# Design review: a nanobody against a muconolactone Delta-isomerase family protein

## The starting interface

The starting design is a 123-residue nanobody that meets its target, a muconolactone Delta-isomerase family protein from Curtobacterium flaccumfaciens, with all three CDR loops. Every structure and effect described here is computed, and none is measured.

Target sequence: MTTLIVGEIVDPTRVPSLMQEETAALTALRRDGIVGASYRSATAPQYIGFSDVADLDALRAALQQLPFVAQGAMTLRFQQVDAIPFPEDAAA

Starting nanobody: QLQLQESGPGLVKPSETLSLTCTVSGGSVSDFFTYWGWIRQPPGKGLEWIGDIYPFGITDYNPSLENRVTISVDTSKNQFSLKLSSVTAADTAVYYCARTSYTDDDGSTTTVRGQGTLVTVSS

Co-folded model of the target and the binder:
């Protein structure tokens, strides 16, 4: 089971002062396998990430500790998703 | 190898807009754990921070200049730019672009700076 994570920047004025701590925290979540593939939106002030952590409450709790979230610069949305099994992917 | 190269007119008339571009090679202006900035050094004086641009286009400007400064990114050209409006002789300086990256351990930074370009404000 995979969860889509969307982080929306809602107070950009706090971003510069939090970037150091956010970088360290998000990198730690990636290193610990809590978040996987991660993207920034090309068209909106959004982080877009994916997680395979099965316990959604634990995932929410871990991401709420991100400095951007904890300090009100960013809000989070979560959506569970399933892969679409395309035929060529099964052959690999 | 990351390289930064400033470009733009070396002479700007008073009251006009100073416009500089920094071309990035060996890296991407879209990197997330990075911010891009402009610094200047007036003749015989120390370095003065102008401003930085962070991911998502979020800017942080020197308060003494913020009314006149715009920093922007052009991802299609892998460039970022400075516009400084209403210039006077006091804006004559060597202008440098810079890239600052956060490390993935403790968030400490490393900075790479361009070679600089002299801009003279004169009639």
């Amino acid at each position: 089971m995979t969860t889509l994570i969307v982080g929306e920047i809602v107070d950009p004025t706090r971003v510069p002062s939090l970037m150091q701590e956010e970088t360290a925290a998000l990198t730690a979540l990636r290193r610990d396998g809590i978040v996987g593939a991660s993207y920034r939106s090309a068209t909106a002030p959004q982080y877009i990430g994916f997680s395979d952590v099965a316990d959604l409450d634990a995932l929410r709790a871990a991401l709420q500790q991100l400095p951007f979230v904890a300090q009100g610069a960013m809000t989070l949305r979560f959506q569970q998703v399933d892969a679409i099994p395309f035929p060529e992917d099964a052959a690999a | 190898q990351l390289q930064l190269q400033e470009s733009g007119p070396g002479l700007v008339k008073p009251s006009e807009t100073l416009s500089l571009t920094c071309t990035v090679s060996g890296g991407s202006v879209s990197d997330f754990f990075t911010y891009w900035g402009w610094i200047r050094q007036p003749p015989g004086k120390g370095l003065e921070w102008i401003g930085d641009i962070y991911p998502f286009g979020i800017t942080d400007y020197n308060p003494s200049l913020e009314n006149r400064v715009t920093i922007s990114v052009d991802t299609s050209k892998n460039q970022f730019s400075l516009k400084l409006s209403s210039v006077t002789a006091a804006d004559t300086a060597v202008y440098y672009c810079a890239r600052t990256s956060y490390t993935d351990d403790d968030g400490s930074t490393t900075t790479v700076r361009g070679q600089g370009t002299l801009v003279t404000v004169s009639s």

Numbering is sequential along each chain and follows no antibody scheme. Residues belong to the nanobody unless marked as the target's.

In CDR1, Phe32 lies against target Arg40, and Phe33 against target Thr23 and Leu26. In CDR2, Tyr54, Pro55, Ile58 and Asp60 cover a helical patch formed by target Pro12, Val15, Pro16 and Met19, while Phe56 sits among target Ile9, Arg40, Pro45 and Gln46. In CDR3, Tyr102 rests on target Met19, Gln20 and Thr23, and Asp105 forms a salt bridge with target Arg31.

Each mutant is made from, and compared with, the best design so far, called the template.

## The helical face

Mutating Asp104 to Tyr leaves predicted binding essentially unchanged. The aspartate only grazes target Thr27 and the ring lies more fully against it, but the added contact brings no evident benefit. The starting design remains the template.

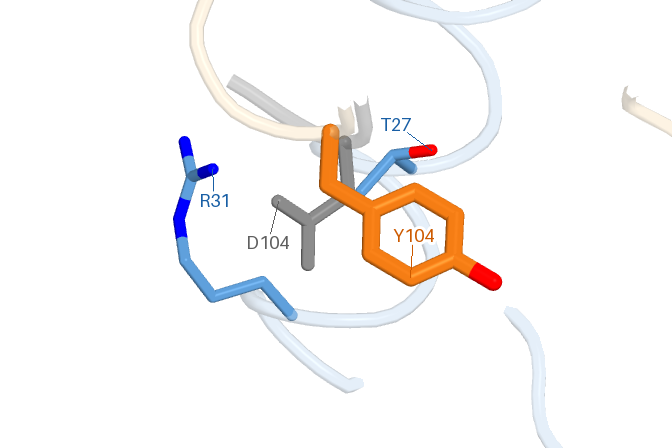
Asp104 to Tyr beside target Thr27 and Arg31, with the old side chain gray, the new one orange and target residues blue. Each close-up shows one of several predicted models, with close polar atoms joined by dashes; some don't hold up in repeat predictions, and the text doesn't count them.

With Phe33 to Gln and Tyr54 to Met, predicted binding is far weaker. The original rings cover target Thr23 and Leu26, and target Pro16 and Met19, respectively, and the mutant cannot be placed reliably. Lost aromatic packing is a plausible cause, though the two mutations cannot be separated.

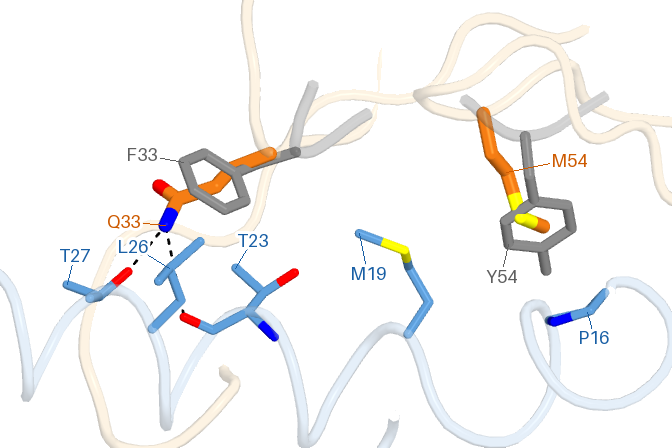
Phe33 to Gln and Tyr54 to Met, with target Pro16, Met19, Thr23, Leu26 and Thr27.

## Around target Arg40

Pairing Phe32 to Tyr with Trp36 to Leu improves the modelled interface, and both enter the template. Either ring at position 32 rests against target Arg40, and neither residue at 36 keeps contact with the target. The contacts do not explain the gain.

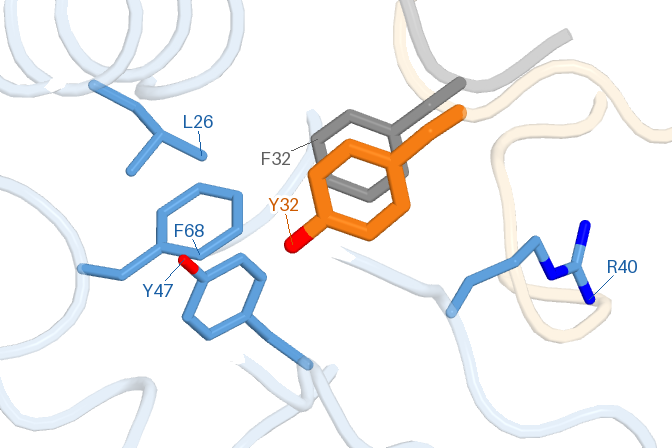
Phe32 to Tyr among target Leu26, Arg40, Tyr47 and Phe68.

Ser30 to Phe, together with Pro55 to Ile, makes the modelled interaction stronger, and this mutant becomes the template. Position 30 trades a backbone hydrogen bond to target Arg40 for a glancing contact. Where Pro55 leans on target Met19, Ile55 brushes target Met19 and Phe68. The starting salt bridge between Asp105 and target Arg31 also reappears, so the benefit may be partly indirect.

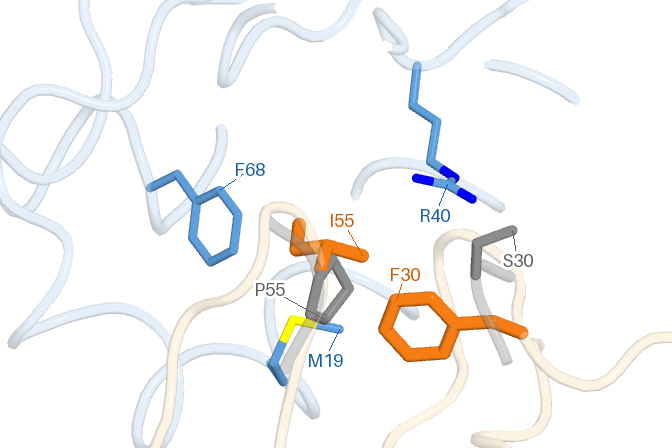
Pro55 to Ile and Ser30 to Phe, with target Met19, Arg40 and Phe68.

Changing Phe30 to Asp and Tyr32 to Leu greatly reduces predicted binding. Asp30 turns a light touch on target Arg40 into a salt bridge, but Leu32 loses the contacts that Tyr32 makes in this template with target Leu26, Arg40 and Tyr47. The new charge pair apparently cannot make up for the missing ring.

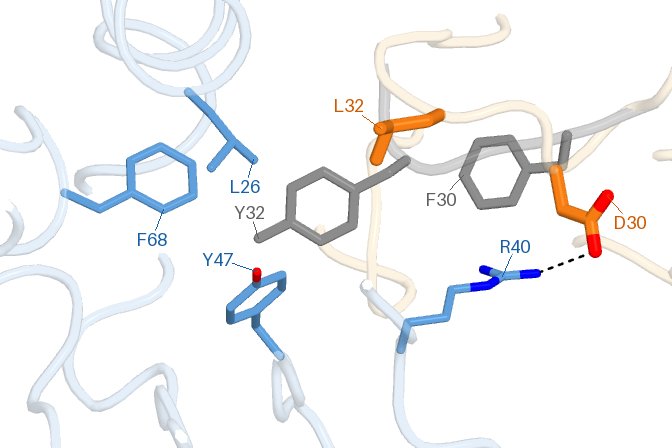
Tyr32 to Leu and Phe30 to Asp, with target Leu26, Arg40, Tyr47 and Phe68.

## CDR1 and CDR3 near target Thr23

Under Tyr32 to Phe and Tyr102 to Asp, the modelled interface deteriorates sharply, leaving no dependable binding position. Position 32 keeps a ring but loses its hydroxyl. Position 102 swaps a broad ring over target Met19, Gln20 and Thr23 for a short, charged group, which probably suits that partly nonpolar surface poorly.

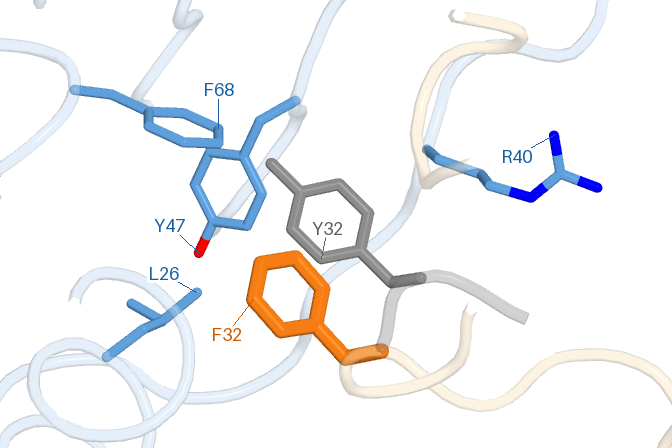
Tyr32 to Phe, with target Leu26, Arg40, Tyr47 and Phe68.

The mutant carrying Phe33 to Tyr and Gly57 to Asn has weaker predicted binding. Tyr33 stays on target Thr23 and gains a hydrogen bond to target Thr27, but leaves target Leu26. Asn57, unlike the glycine, skims target Arg40. Tyr32 exchanges target Arg40 for a hydrogen bond to target Glu22, and Ile58 loses target Pro16. The new hydrogen bonds seem not to repay the disturbed packing.

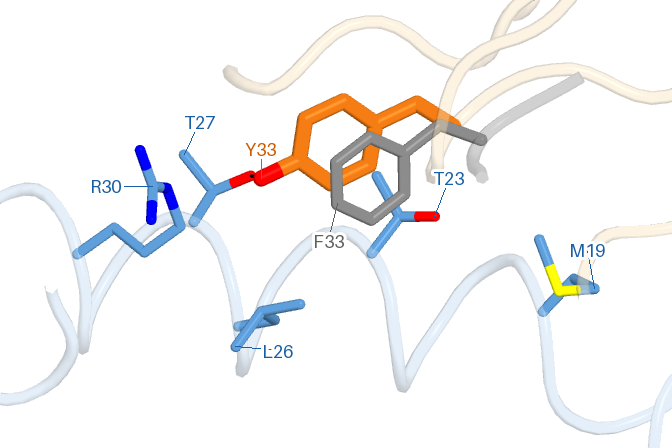
Phe33 to Tyr, with target Met19, Thr23, Leu26, Thr27 and Arg30.

Combining Ile58 to Leu with Tyr102 to Glu makes the modelled interaction much weaker, and its geometry becomes uncertain. Glutamate replaces the ring over target Met19 with a charge, while leucine reshapes the side chain that fits target Pro12, Val15 and Pro16. Either could be responsible.

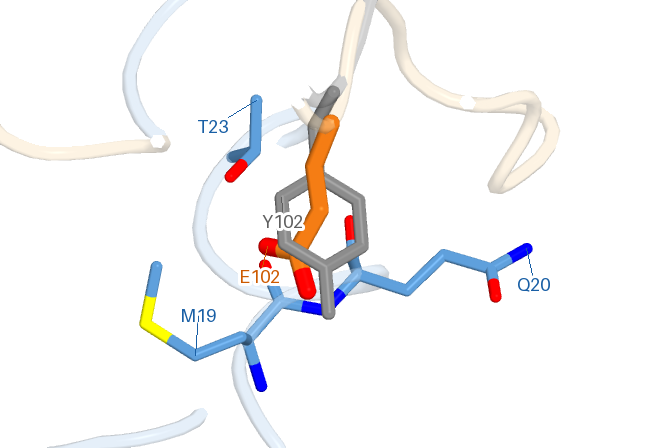
Tyr102 to Glu, laid onto the template's pose, with target Met19, Gln20 and Thr23.

When Phe33 to Tyr comes with Asp60 to Ile, predicted binding is greatly reduced. Ile60 keeps the aspartate's contact with target Pro16. Tyr33 again gives up target Leu26 for a hydrogen bond to target Thr27, Tyr32 loses target Arg40, and Ile58 loses target Pro16. The recurrence suggests that the hydroxyl at 33 drives this rearrangement, although its cost is not isolated.

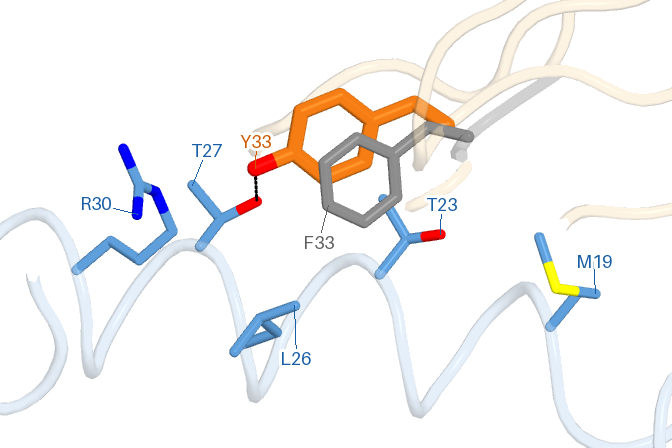
Phe33 to Tyr beside target Met19, Thr23, Leu26, Thr27 and Arg30.

## CDR2 and the target's prolines

Phe56 to Thr plus Asp60 to Asn gives far weaker predicted binding. No trustworthy arrangement emerges, so the new contacts are unknown. Threonine is probably too small to fill the ring's place among target Ile9, Arg40, Pro45 and Gln46, though the change beside target Pro16 may also matter.

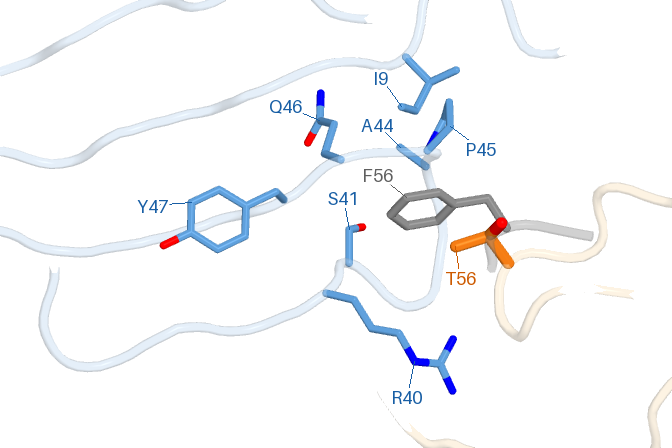
Phe56 to Thr, laid onto the template's pose, with target residues including Ile9, Arg40, Pro45 and Gln46.

With Ile58 to Leu and Asp60 to Met, the modelled interface deteriorates severely. The original pair covers target Pro12, Val15 and Pro16, and the mutant finds no convincing fit. Both replacements are nonpolar, which suggests that hydrophobicity alone does not satisfy this patch.

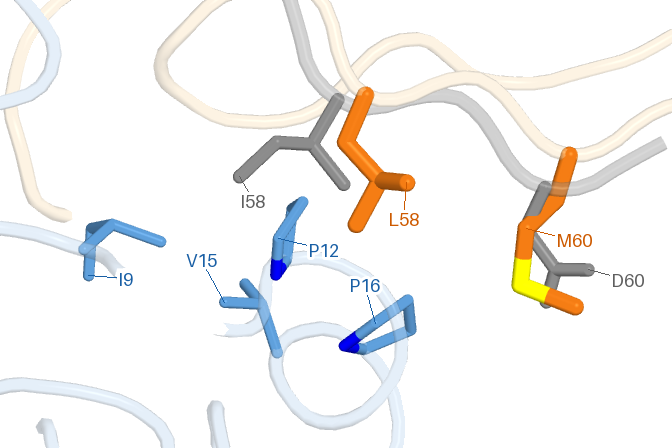
Ile58 to Leu and Asp60 to Met, with target Ile9, Pro12, Val15 and Pro16.

## CDR1 and CDR2 between helix and strands

Mutating Tyr32 to Ile and Phe33 to Tyr weakens the modelled interaction. The nanobody shifts, and position 32 leaves target Leu26, Arg40 and Tyr47 for target Thr23, where it makes a backbone hydrogen bond. Tyr33 again trades target Leu26 for target Thr27. Phe56 moves from target Ile9, Pro45 and Gln46 to target Tyr47 and Phe68, apparently a poorer arrangement overall.

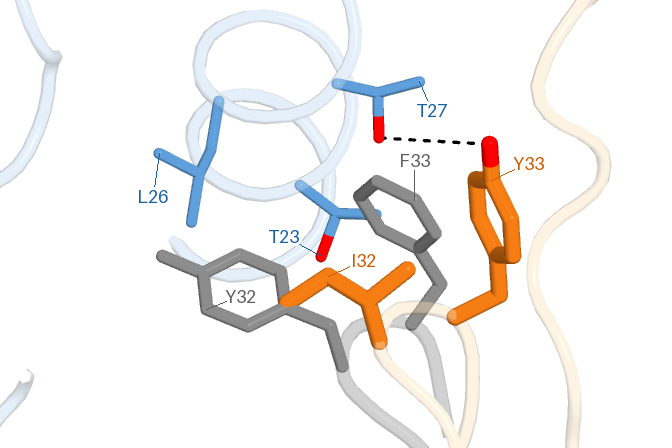
Tyr32 to Ile and Phe33 to Tyr, with the template laid onto the new pose beside target Thr23, Leu26 and Thr27.

The single mutation Thr34 to Val improves predicted binding and joins the template. Neither residue holds a contact with the target, so replacing the hydroxyl with a methyl may act through loop conformation. In CDR3, Asp104 gains a backbone hydrogen bond to target Arg31 as Asp105 loses its salt bridge there.

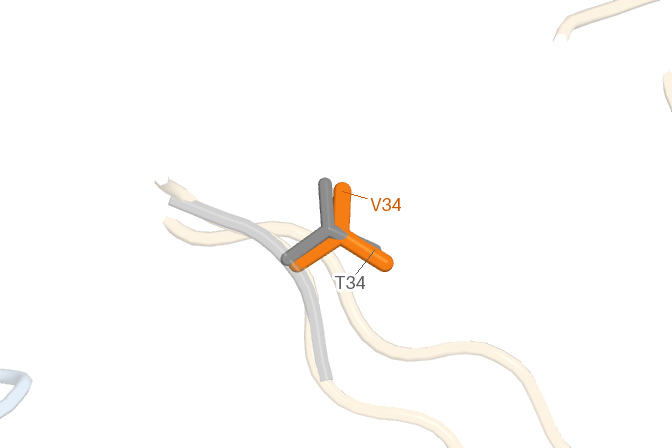
Thr34 to Val, with no target residue close enough to be drawn.

Tyr32 to Phe, made alone, reduces predicted binding. Phe32 keeps target Arg40 and adds target Leu26, and Phe30 settles against target Arg40, so the contacts do not account for the loss. The comparison does isolate a preference for tyrosine, suggesting that it contributed to the earlier gain alongside Leu36.

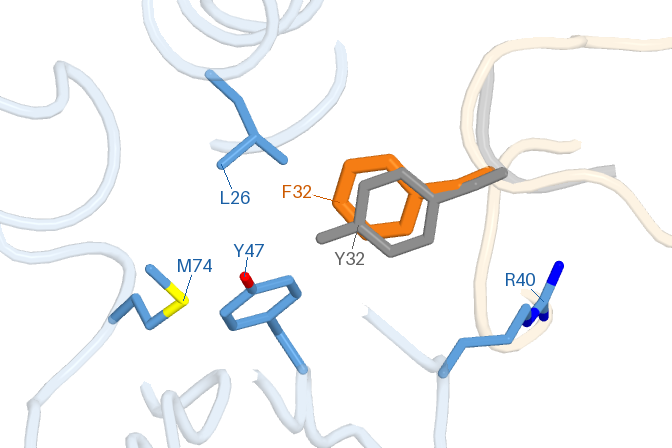
Tyr32 to Phe, with target Leu26, Arg40, Tyr47 and Met74.

After Phe33 to Thr, the modelled interaction gets much weaker. In this template the ring spans target Thr23, Leu26 and Thr27, whereas threonine reaches only the first. Tyr32 moves from target Arg40 to target Thr27, Ile58 loses target Pro16, and Asp104 loses its hydrogen bond to target Arg31. Phe33 thus appears to help seat all three loops.

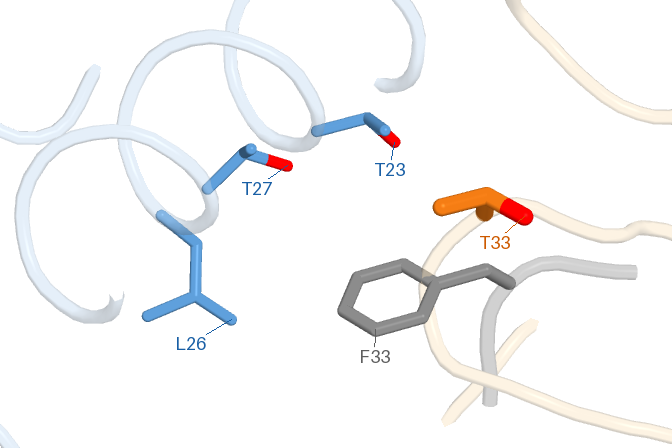
Phe33 to Thr, with target Thr23, Leu26 and Thr27.

Ile55 to Pro with Phe56 to Lys leaves predicted binding far weaker and the nanobody's placement unresolved. Proline was compatible with the starting interface, so suspicion falls mainly on lysine, which removes the ring and would bring a positive charge near target Arg40.

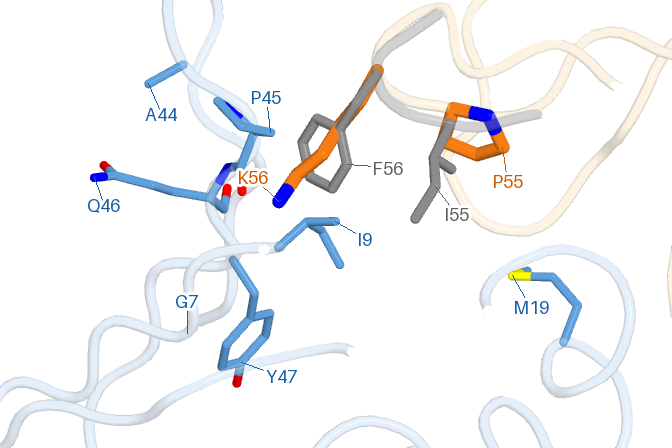
Phe56 to Lys and Ile55 to Pro, laid onto the template's pose, with target residues including Ile9, Met19, Pro45 and Gln46.

Changing Phe33 to Ser sharply reduces predicted binding. Serine only grazes target Thr23 and misses target Leu26 and Thr27. As with threonine, Tyr32, Ile58 and Asp104 lose their respective contacts with target Arg40, Pro16 and Arg31, consistent with a need for a large nonpolar side chain here.

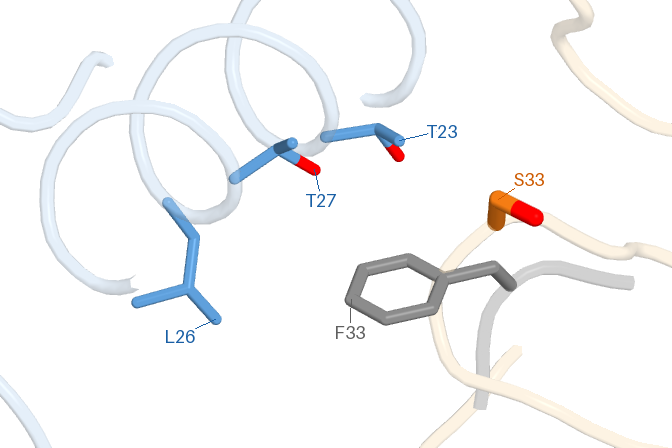
Phe33 to Ser, with target Thr23, Leu26 and Thr27.

## The whole interface

The best design carries Ser30 to Phe, Phe32 to Tyr, Thr34 to Val, Trp36 to Leu and Pro55 to Ile. Its predicted binding is far stronger than the starting design's, and its interface is modelled with confidence.

Final nanobody: QLQLQESGPGLVKPSETLSLTCTVSGGSVFDYFVYLGWIRQPPGKGLEWIGDIYIFGITDYNPSLENRVTISVDTSKNQFSLKLSSVTAADTAVYYCARTSYTDDDGSTTTVRGQGTLVTVSS

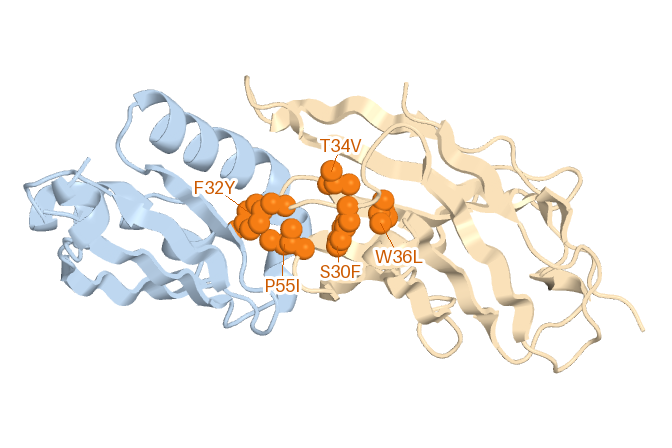
The final complex, with the target pale blue, the nanobody pale orange and side chains that differ from the start as orange spheres.

The predictions favor a largely aromatic binding surface. The clearest preferences are phenylalanine at 33, across target Thr23, Leu26 and Thr27, tyrosine at 32 against target Arg40, and valine at 34, just outside the contact surface. Paired mutations give less direct support for Phe56 between target Ile9 and Pro45, Tyr54 and Tyr102 around target Met19, and branched Ile58 with Asp60 at target Pro16. Phe30, Leu36 and Ile55 belong to improved mutants, but their individual contributions are unknown.

The predictions disfavor small or polar replacements for Phe33, aliphatic residues at 32, leucine at 58, and charges in place of the rings at 56 and 102, though most of these were tried only in pairs. They also argue against adding a hydrogen bond or salt bridge at the expense of the existing ring packing.